The starting design is a 90-residue helical minibinder set against an acyl carrier protein from Actinomadura.

Target sequence: MNTDIDLMVAQIVEEVAGAPRDEVTPEKHLMQDLDVDSLGVVEIGAAIFDRFDVEIDDDELKDIRTVGDVTELIRRRVTARAATS

Starting binder: MGKHMKMVVEIREYLAKIKSGEDIEKSIKSAIEGIKSLVDEIEKEKDEELKKFAKSVARSAINRLKKLKKKKGEEDEGEEELDELYKRAQ

Here is the predicted structure of the unmutated complex.
Amino acid sequence: MNTDIDLMVAQIVEEVAGAPRDEVTPEKHLMQDLDVDSLGVVEIGAAIFDRFDVEIDDDELKDIRTVGDVTELIRRRVTARAATS
Amino acid sequence: MGKHMKMVVEIREYLAKIKSGEDIEKSIKSAIEGIKSLVDEIEKEKDEELKKFAKSVARSAINRLKKLKKKKGEEDEGEEELDELYKRAQ
Repeated sequence: MNTDIDLMVAQIVEEVAGAPRDEVTPEKHLMQDLDVDSLGVVEIGAAIFDRFDVEIDDDELKDIRTVGDVTELIRRRVTARAATS
Repeated sequence: MGKHMKMVVEIREYLAKIKSGEDIEKSIKSAIEGIKSLVDEIEKEKDEELKKFAKSVARSAINRLKKLKKKKGEEDEGEEELDELYKRAQ
């Protein structure tokens, strides 16, 4: 069962890079497999802020490689936010 | 949001205008000016790993702009300046 995070990230990657959302799976490399360039990584970060209210700074963006890296970052931030509320 | 990321959002908006066919020549000039501003700010960046990432973003923006220029029949508009900016972003 896909989580809301997994689905929303797949939608974001489809919007940014044009990759069909059913191809956007955790093991896929954003640049190598889904044709996301470095500008596209920043665009994904901006969309994540819009969708999840999760701010990803340039330091974090530079280390993102796979779709799974994105979903893990979001999941950690959402989990941390819930733990402190 | 970092200053580089805000500049990138502005560049993206002009790229979208070019792609849609809106004010193509003016949007190309604006995108080039935005990329120049980004490269200028990258050169001030002291964190070398962040600088490398930001340079890669600038190169991606240049590559997208060159593709759009060619597709819209504006291949010569600002090409020399983009080549210079690309070298600065290496």

The binder sits on the target through its first and third helices. Its Met5, Val8, Phe53 and Val57 gather around the target's Val42, in a hydrophobic patch that includes Leu39 and Leu61. Charged target residues line the rim: Asp37 and Glu43 pair with the binder's Arg64, while Asp58 and Lys62 meet its Leu50 and Glu49, respectively.

All structures and changes in binding described here are computed, and none has been checked by experiment. Each trial mutates the baseline, the best design so far, and is compared with it.

## Trial 1: H4F and D47N

With H4F and D47N, the binder is predicted to hold the target more tightly. In helix 1, His4 only grazes the target's Asp58, whereas Phe4 rests against it and forms a backbone hydrogen bond. In a binder loop, Asn47 removes a negative charge near the target's Asp59. Better packing and less repulsion could both help, and both mutations enter the baseline.

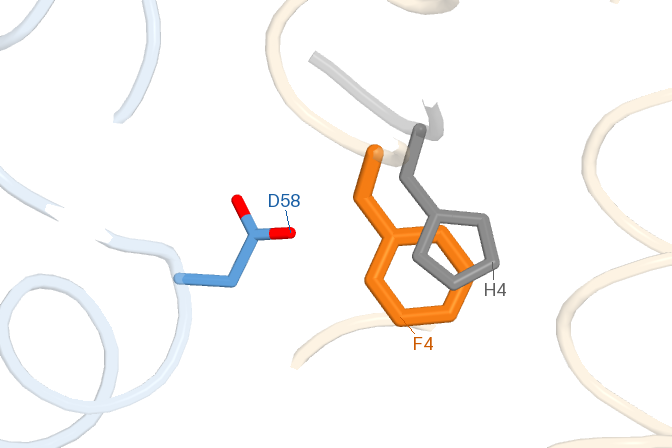
H4F beside the target's Asp58, with the old side chain gray, the new one orange and target residues blue. These views use one predicted model apiece and draw its polar contacts as dashes; a bond that most other predictions lack is treated as absent in the text.

## Trial 2: K3R

Should the binder carry K3R, its predicted affinity holds about steady. Lysine and arginine at this helix 1 position make the same backbone hydrogen bond to the target's Asp58, which probably depends little on the side chain. Lys3 stays.

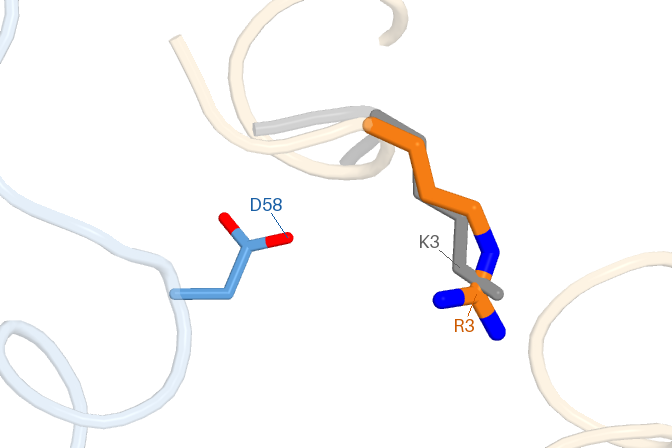
K3R beside the target's Asp58.

## Trial 3: R12N and F53W

What R12N and F53W do to modelled binding is strengthen it. In helix 1, Asn12 trades arginine's salt bridge with the target's Glu43 for a hydrogen bond. In helix 3, Trp53 keeps phenylalanine's contacts with the target's Val42, Leu61 and Lys62 and also reaches Asp58. The binder's Met1 now meets the target's Phe49 as well. The larger ring plausibly covers the patch better, though neither mutation is tested alone. Both are carried forward.

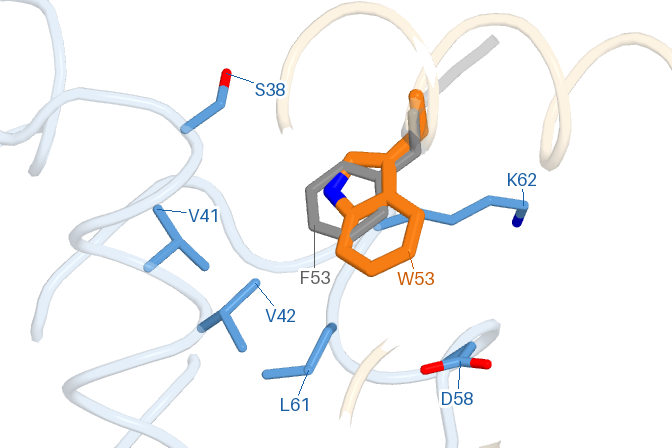
F53W among the target's Val42, Asp58, Leu61 and Lys62.

## Trial 4: N47E and W53R

N47E with W53R is likely to be very detrimental to binding. The binder adopts a different pose, in which Arg53 leaves tryptophan's site to form salt bridges with the target's Asp37 and Glu43. Glu47 loses even asparagine's faint contact with the target's Asp59. New charge pairs apparently cannot replace an aromatic anchor, although the acidic loop residue may share the blame. The baseline stands.

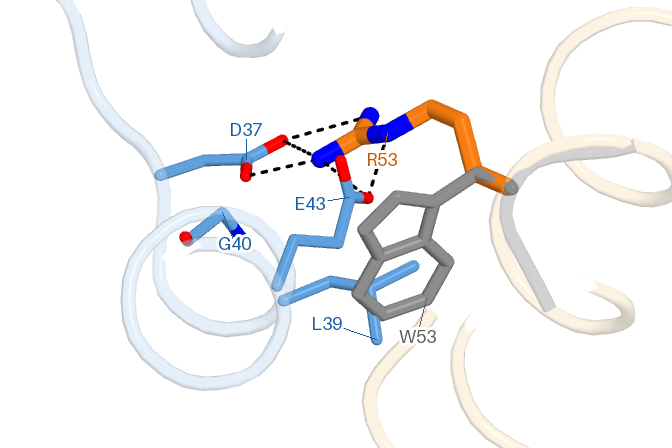
W53R near the target's Asp37, Leu39 and Glu43, with the old binder laid onto the new pose.

## Trial 5: L50M and V57A

L50M and V57A, both in helix 3, are predicted to reduce affinity sharply. Met50 retains leucine's contacts with the target's Asp58 and Lys62 and adds Asp59. Ala57, however, loses valine's hold on the target's Val42 and only brushes Ser38 and Leu39. The binder's Met1 and Met5 also lose contacts. A gap left at position 57 is a plausible cause, and neither mutation is kept.

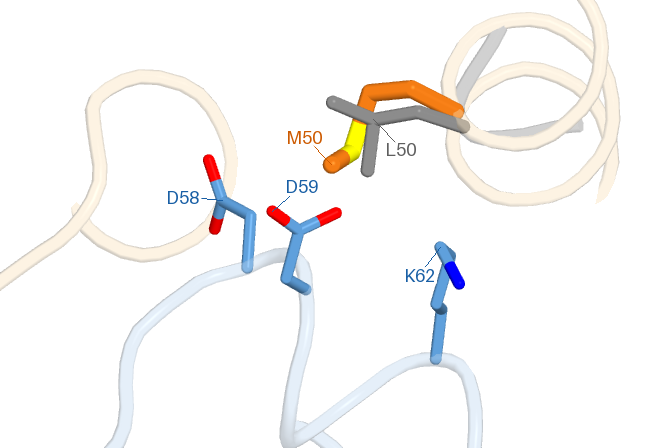
L50M beside the target's Asp58, Asp59 and Lys62.

## Trial 6: A61Y

With A61Y, computed affinity falls. In helix 3, tyrosine lies against the target's Leu39, which alanine hardly reaches. But the binder's Val57 loses that same leucine, and its Asn12 loses the hydrogen bond to the target's Glu43. The bulky ring seems to gain its contact at the expense of others, so Ala61 remains.

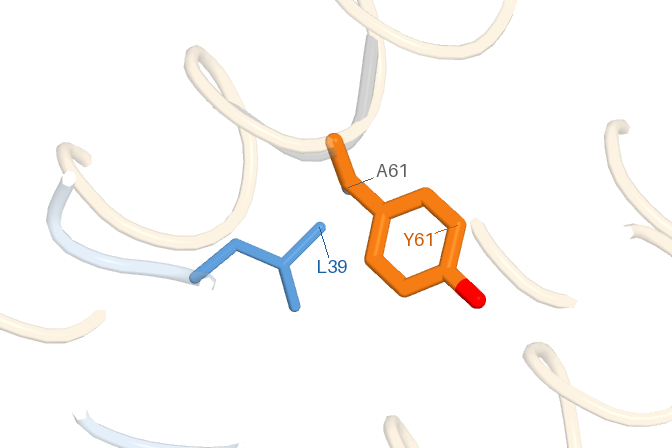
A61Y beside the target's Leu39.

## Trial 7: V9F and S60H

V9F and S60H likely make a much looser binder. In helix 1, Phe9 is as marginal against the target's Ala46 as valine. In helix 3, His60 still meets the target's Asp37 and hydrogen-bonds to Ser38, but gives up serine's bond to the Ser38 backbone and its contact with Leu39. The binder's Val8 loses that leucine too. Histidine may be too large for this close approach, and the pair is dropped.

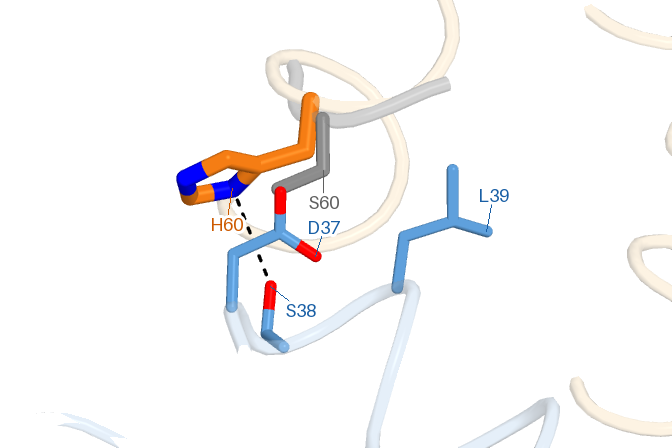
S60H beside the target's Asp37, Ser38 and Leu39.

## Trial 8: F4L

Should the binder carry F4L, its affinity is expected to fall. Leu4 preserves phenylalanine's packing and backbone hydrogen bond with the target's Asp58, yet the binder's Lys3 and Trp53 both lose their contacts with that aspartate. The ring may help seat its neighbours in a way leucine cannot. Phe4 stays.

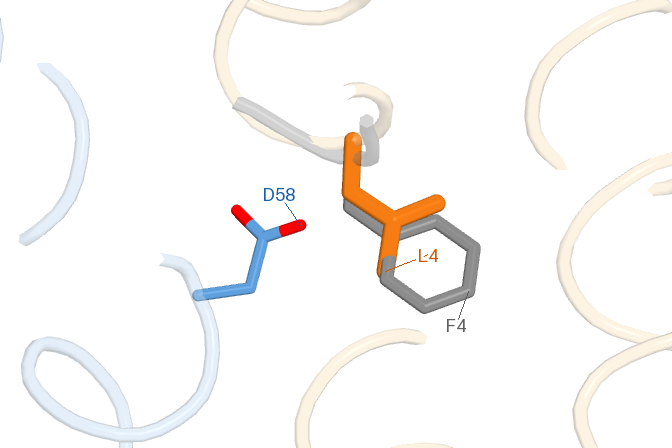
F4L beside the target's Asp58.

## Trial 9: L15K and R64T

L15K and R64T leave predicted binding about as it is. In helix 1, Lys15 skims the target's Leu39 just as leucine does. In helix 3, Thr64 gives up arginine's salt bridges with the target's Asp37 and Glu43. Meanwhile, the binder's Ser56 and Val57 gain backbone hydrogen bonds to the target's Ser38, and its Ser60 bonds to Asp37, perhaps compensating. The baseline is unchanged.

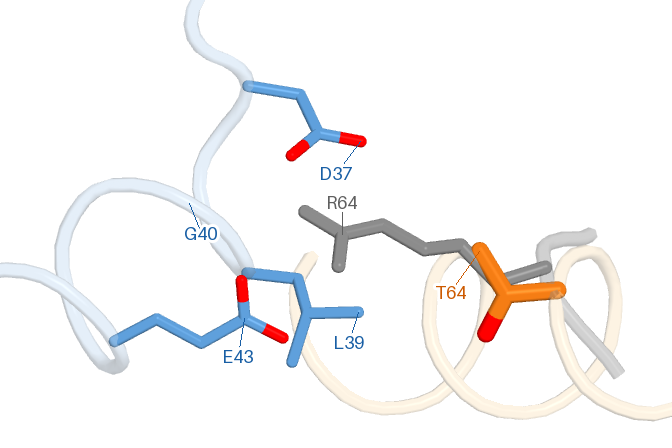
R64T near the target's Asp37, Leu39 and Glu43.

## Trial 10: L15V and R64K

L15V with R64K is likely neutral for binding. Val15 has no lasting target contact, while Lys64 keeps the target's Leu39 and the Glu43 salt bridge but loses Asp37. The same extra hydrogen bonds appear as in the previous trial. Both positions seem tolerant, and neither mutation is adopted.

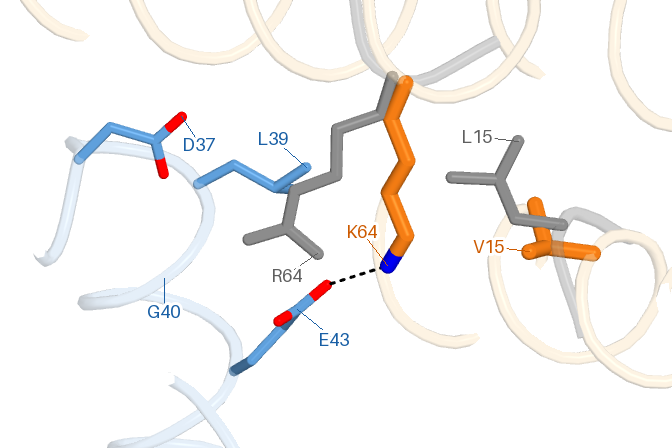
R64K and L15V near the target's Asp37, Leu39 and Glu43.

## Trial 11: G2A and E49Y

G2A and E49Y are predicted to lower affinity greatly. Ala2, like glycine, only skirts the target's loop around Ile56. In helix 3, Tyr49 has less contact with the target's Lys62 than glutamate and cannot complement its charge. The binder's Met1 also lets go of the target's Phe49 and Glu55. Either a less flexible terminus or the lost charge could be responsible, and both mutations are discarded.

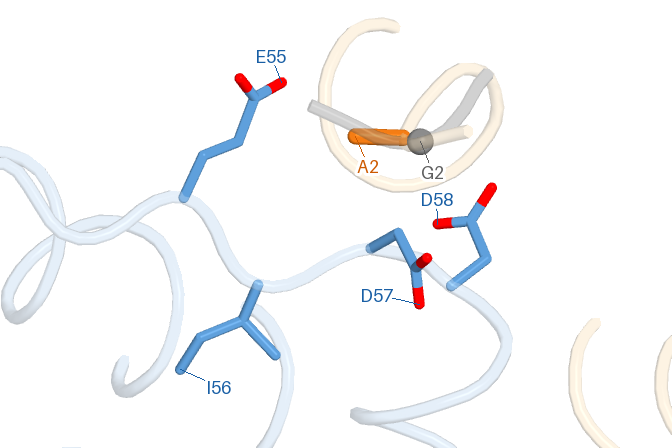
G2A beside the target's Glu55, Ile56, Asp57 and Asp58.

## Trial 12: F4H and S56L

With F4H and S56L, modelled affinity drops steeply. His4 keeps phenylalanine's contacts with the target's Asp58 and adds a hydrogen bond, but the binder's Lys3 loses its own, as with F4L. In helix 3, Leu56 has no hydroxyl to continue serine's hydrogen bond to the target's Ser38. The binder's Met5 also parts from the target's Val42. Both mutations may cost something, and the baseline stands.

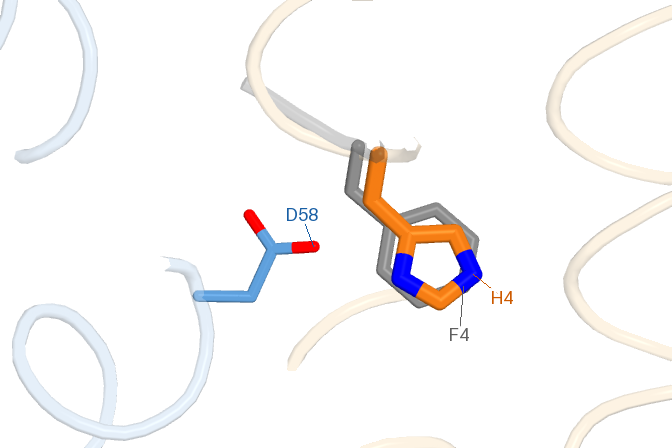
F4H beside the target's Asp58.

## Trial 13: V8A

V8A likely gives a tighter binder. In helix 1, alanine keeps valine's contact with the target's Val42 but no longer reaches Leu39, and the binder's Met1, Met5 and Val57 each shed a contact. These losses do not explain the gain, though a smaller side chain might relieve crowding. Ala8 joins the baseline.

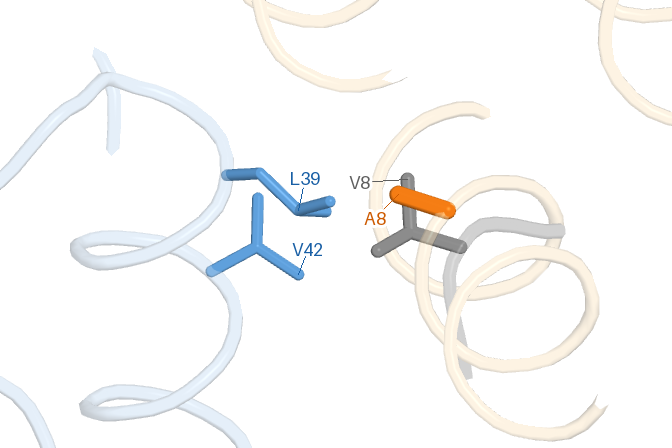
V8A beside the target's Leu39 and Val42.

## Trial 14: L50F

Should the binder carry L50F, its predicted affinity declines. Phe50 meets the target's Asp58 and Lys62 as leucine does, but the neighbouring Trp53 loses its contact with Asp58. The binder's Glu49 also comes near the like-charged Asp63 of the target. These changes may outweigh small packing gains elsewhere, so Leu50 is retained.

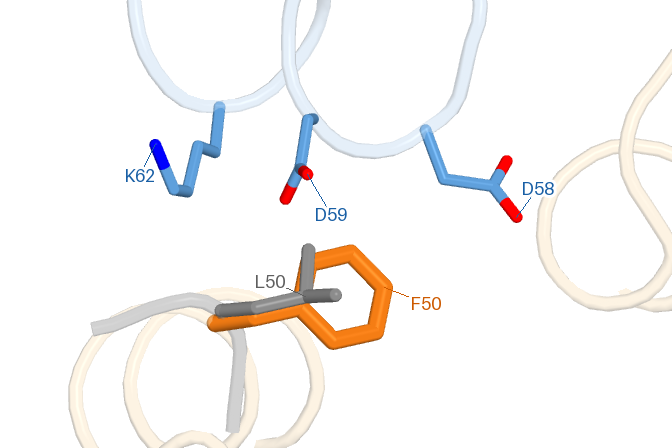
L50F beside the target's Asp58, Asp59 and Lys62.

## Trial 15: K3N and W53E

K3N and W53E weaken computed binding severely. Asn3 preserves lysine's backbone hydrogen bond to the target's Asp58. Glu53 retains only the target's Lys62, abandoning Val42, Asp58 and Leu61. As with W53R, a charged side chain appears poorly suited to this largely hydrophobic site. Neither mutation is kept.

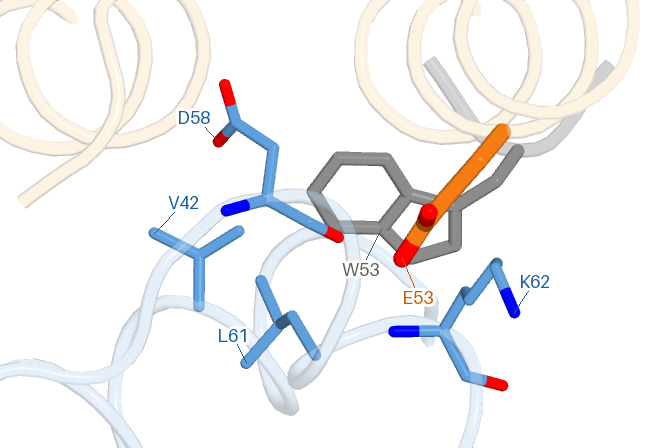
W53E among the target's Val42, Asp58, Leu61 and Lys62.

## Trial 16: E49D

E49D is likely neutral for binding. Asp49 rests against the target's Lys62, which glutamate only brushes in the current baseline. The charge is conserved, and the closer contact seems to add little. Glu49 stays.

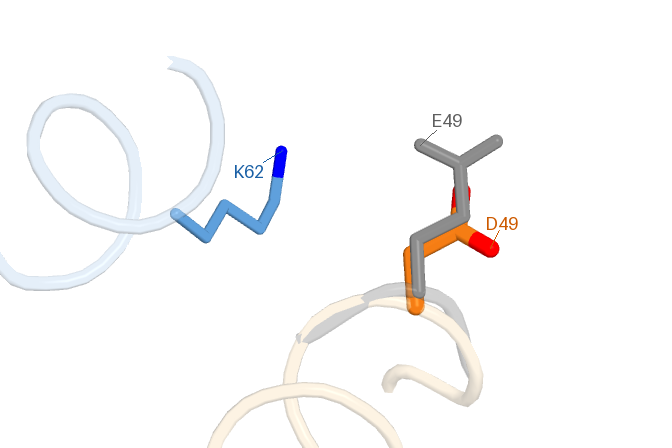
E49D beside the target's Lys62.

## Trial 17: M1P and M5T

M1P and M5T are predicted to roughly preserve affinity. Pro1, like methionine, has only a glancing contact with the target. Thr5 loses the target's Gly45 and Ala46 but keeps Leu61 and the backbone bond to Asp58, and adds a further hydrogen bond to that aspartate. The polar gain may offset the lost packing, and the baseline is unchanged.

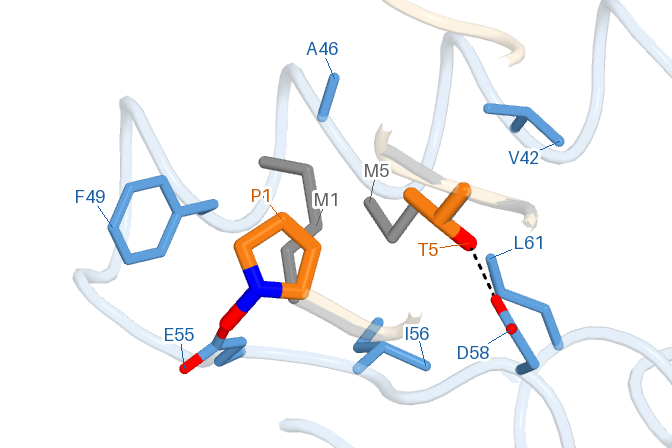
M5T and M1P near the target's Ala46, Glu55, Asp58 and Leu61.

## What the target wants

The best design is the baseline from trial 13, carrying H4F, V8A, R12N, D47N and F53W. It is predicted to bind far better than the start, with a confidently modelled interface.

Final binder: MGKFMKMAVEINEYLAKIKSGEDIEKSIKSAIEGIKSLVDEIEKEKNEELKKWAKSVARSAINRLKKLKKKKGEEDEGEEELDELYKRAQ

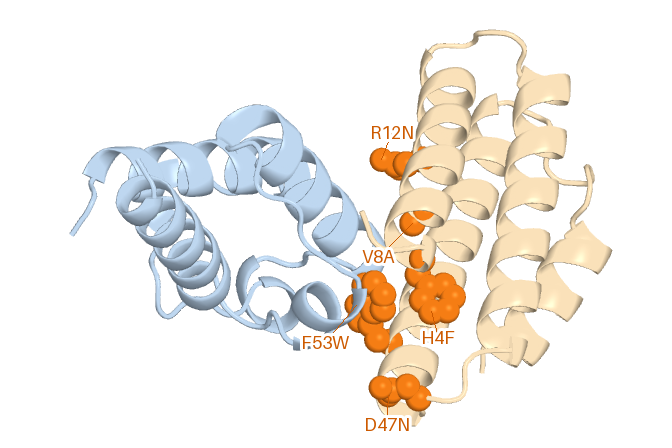
The final complex, with the target pale blue, the binder pale orange and the side chains that differ from the start shown as orange spheres.

The predictions favor a large aromatic at binder position 53, covering the target's Val42, Leu61 and Lys62. Beside it, the target's Asp58 is well served by Phe4, Leu50 and backbone hydrogen bonds from the start of helix 1. Around the target's Val42, size matters: alanine is preferred to valine at binder position 8, while valine seems worth keeping at 57.

At the rim, the models favor small hydrogen-bonding side chains, with the binder's Ser56 and Ser60 facing the target's Ser38, and Asn12 facing Glu43, though these are only varied alongside other mutations. Binder positions 15 and 64 appear forgiving, and either acidic residue serves at 49.

The predictions argue against a charge at binder position 53, aromatic bulk at 50 or 61, and probably an acid at 47, near the target's Asp59. A new contact is worth little if it unseats those around it.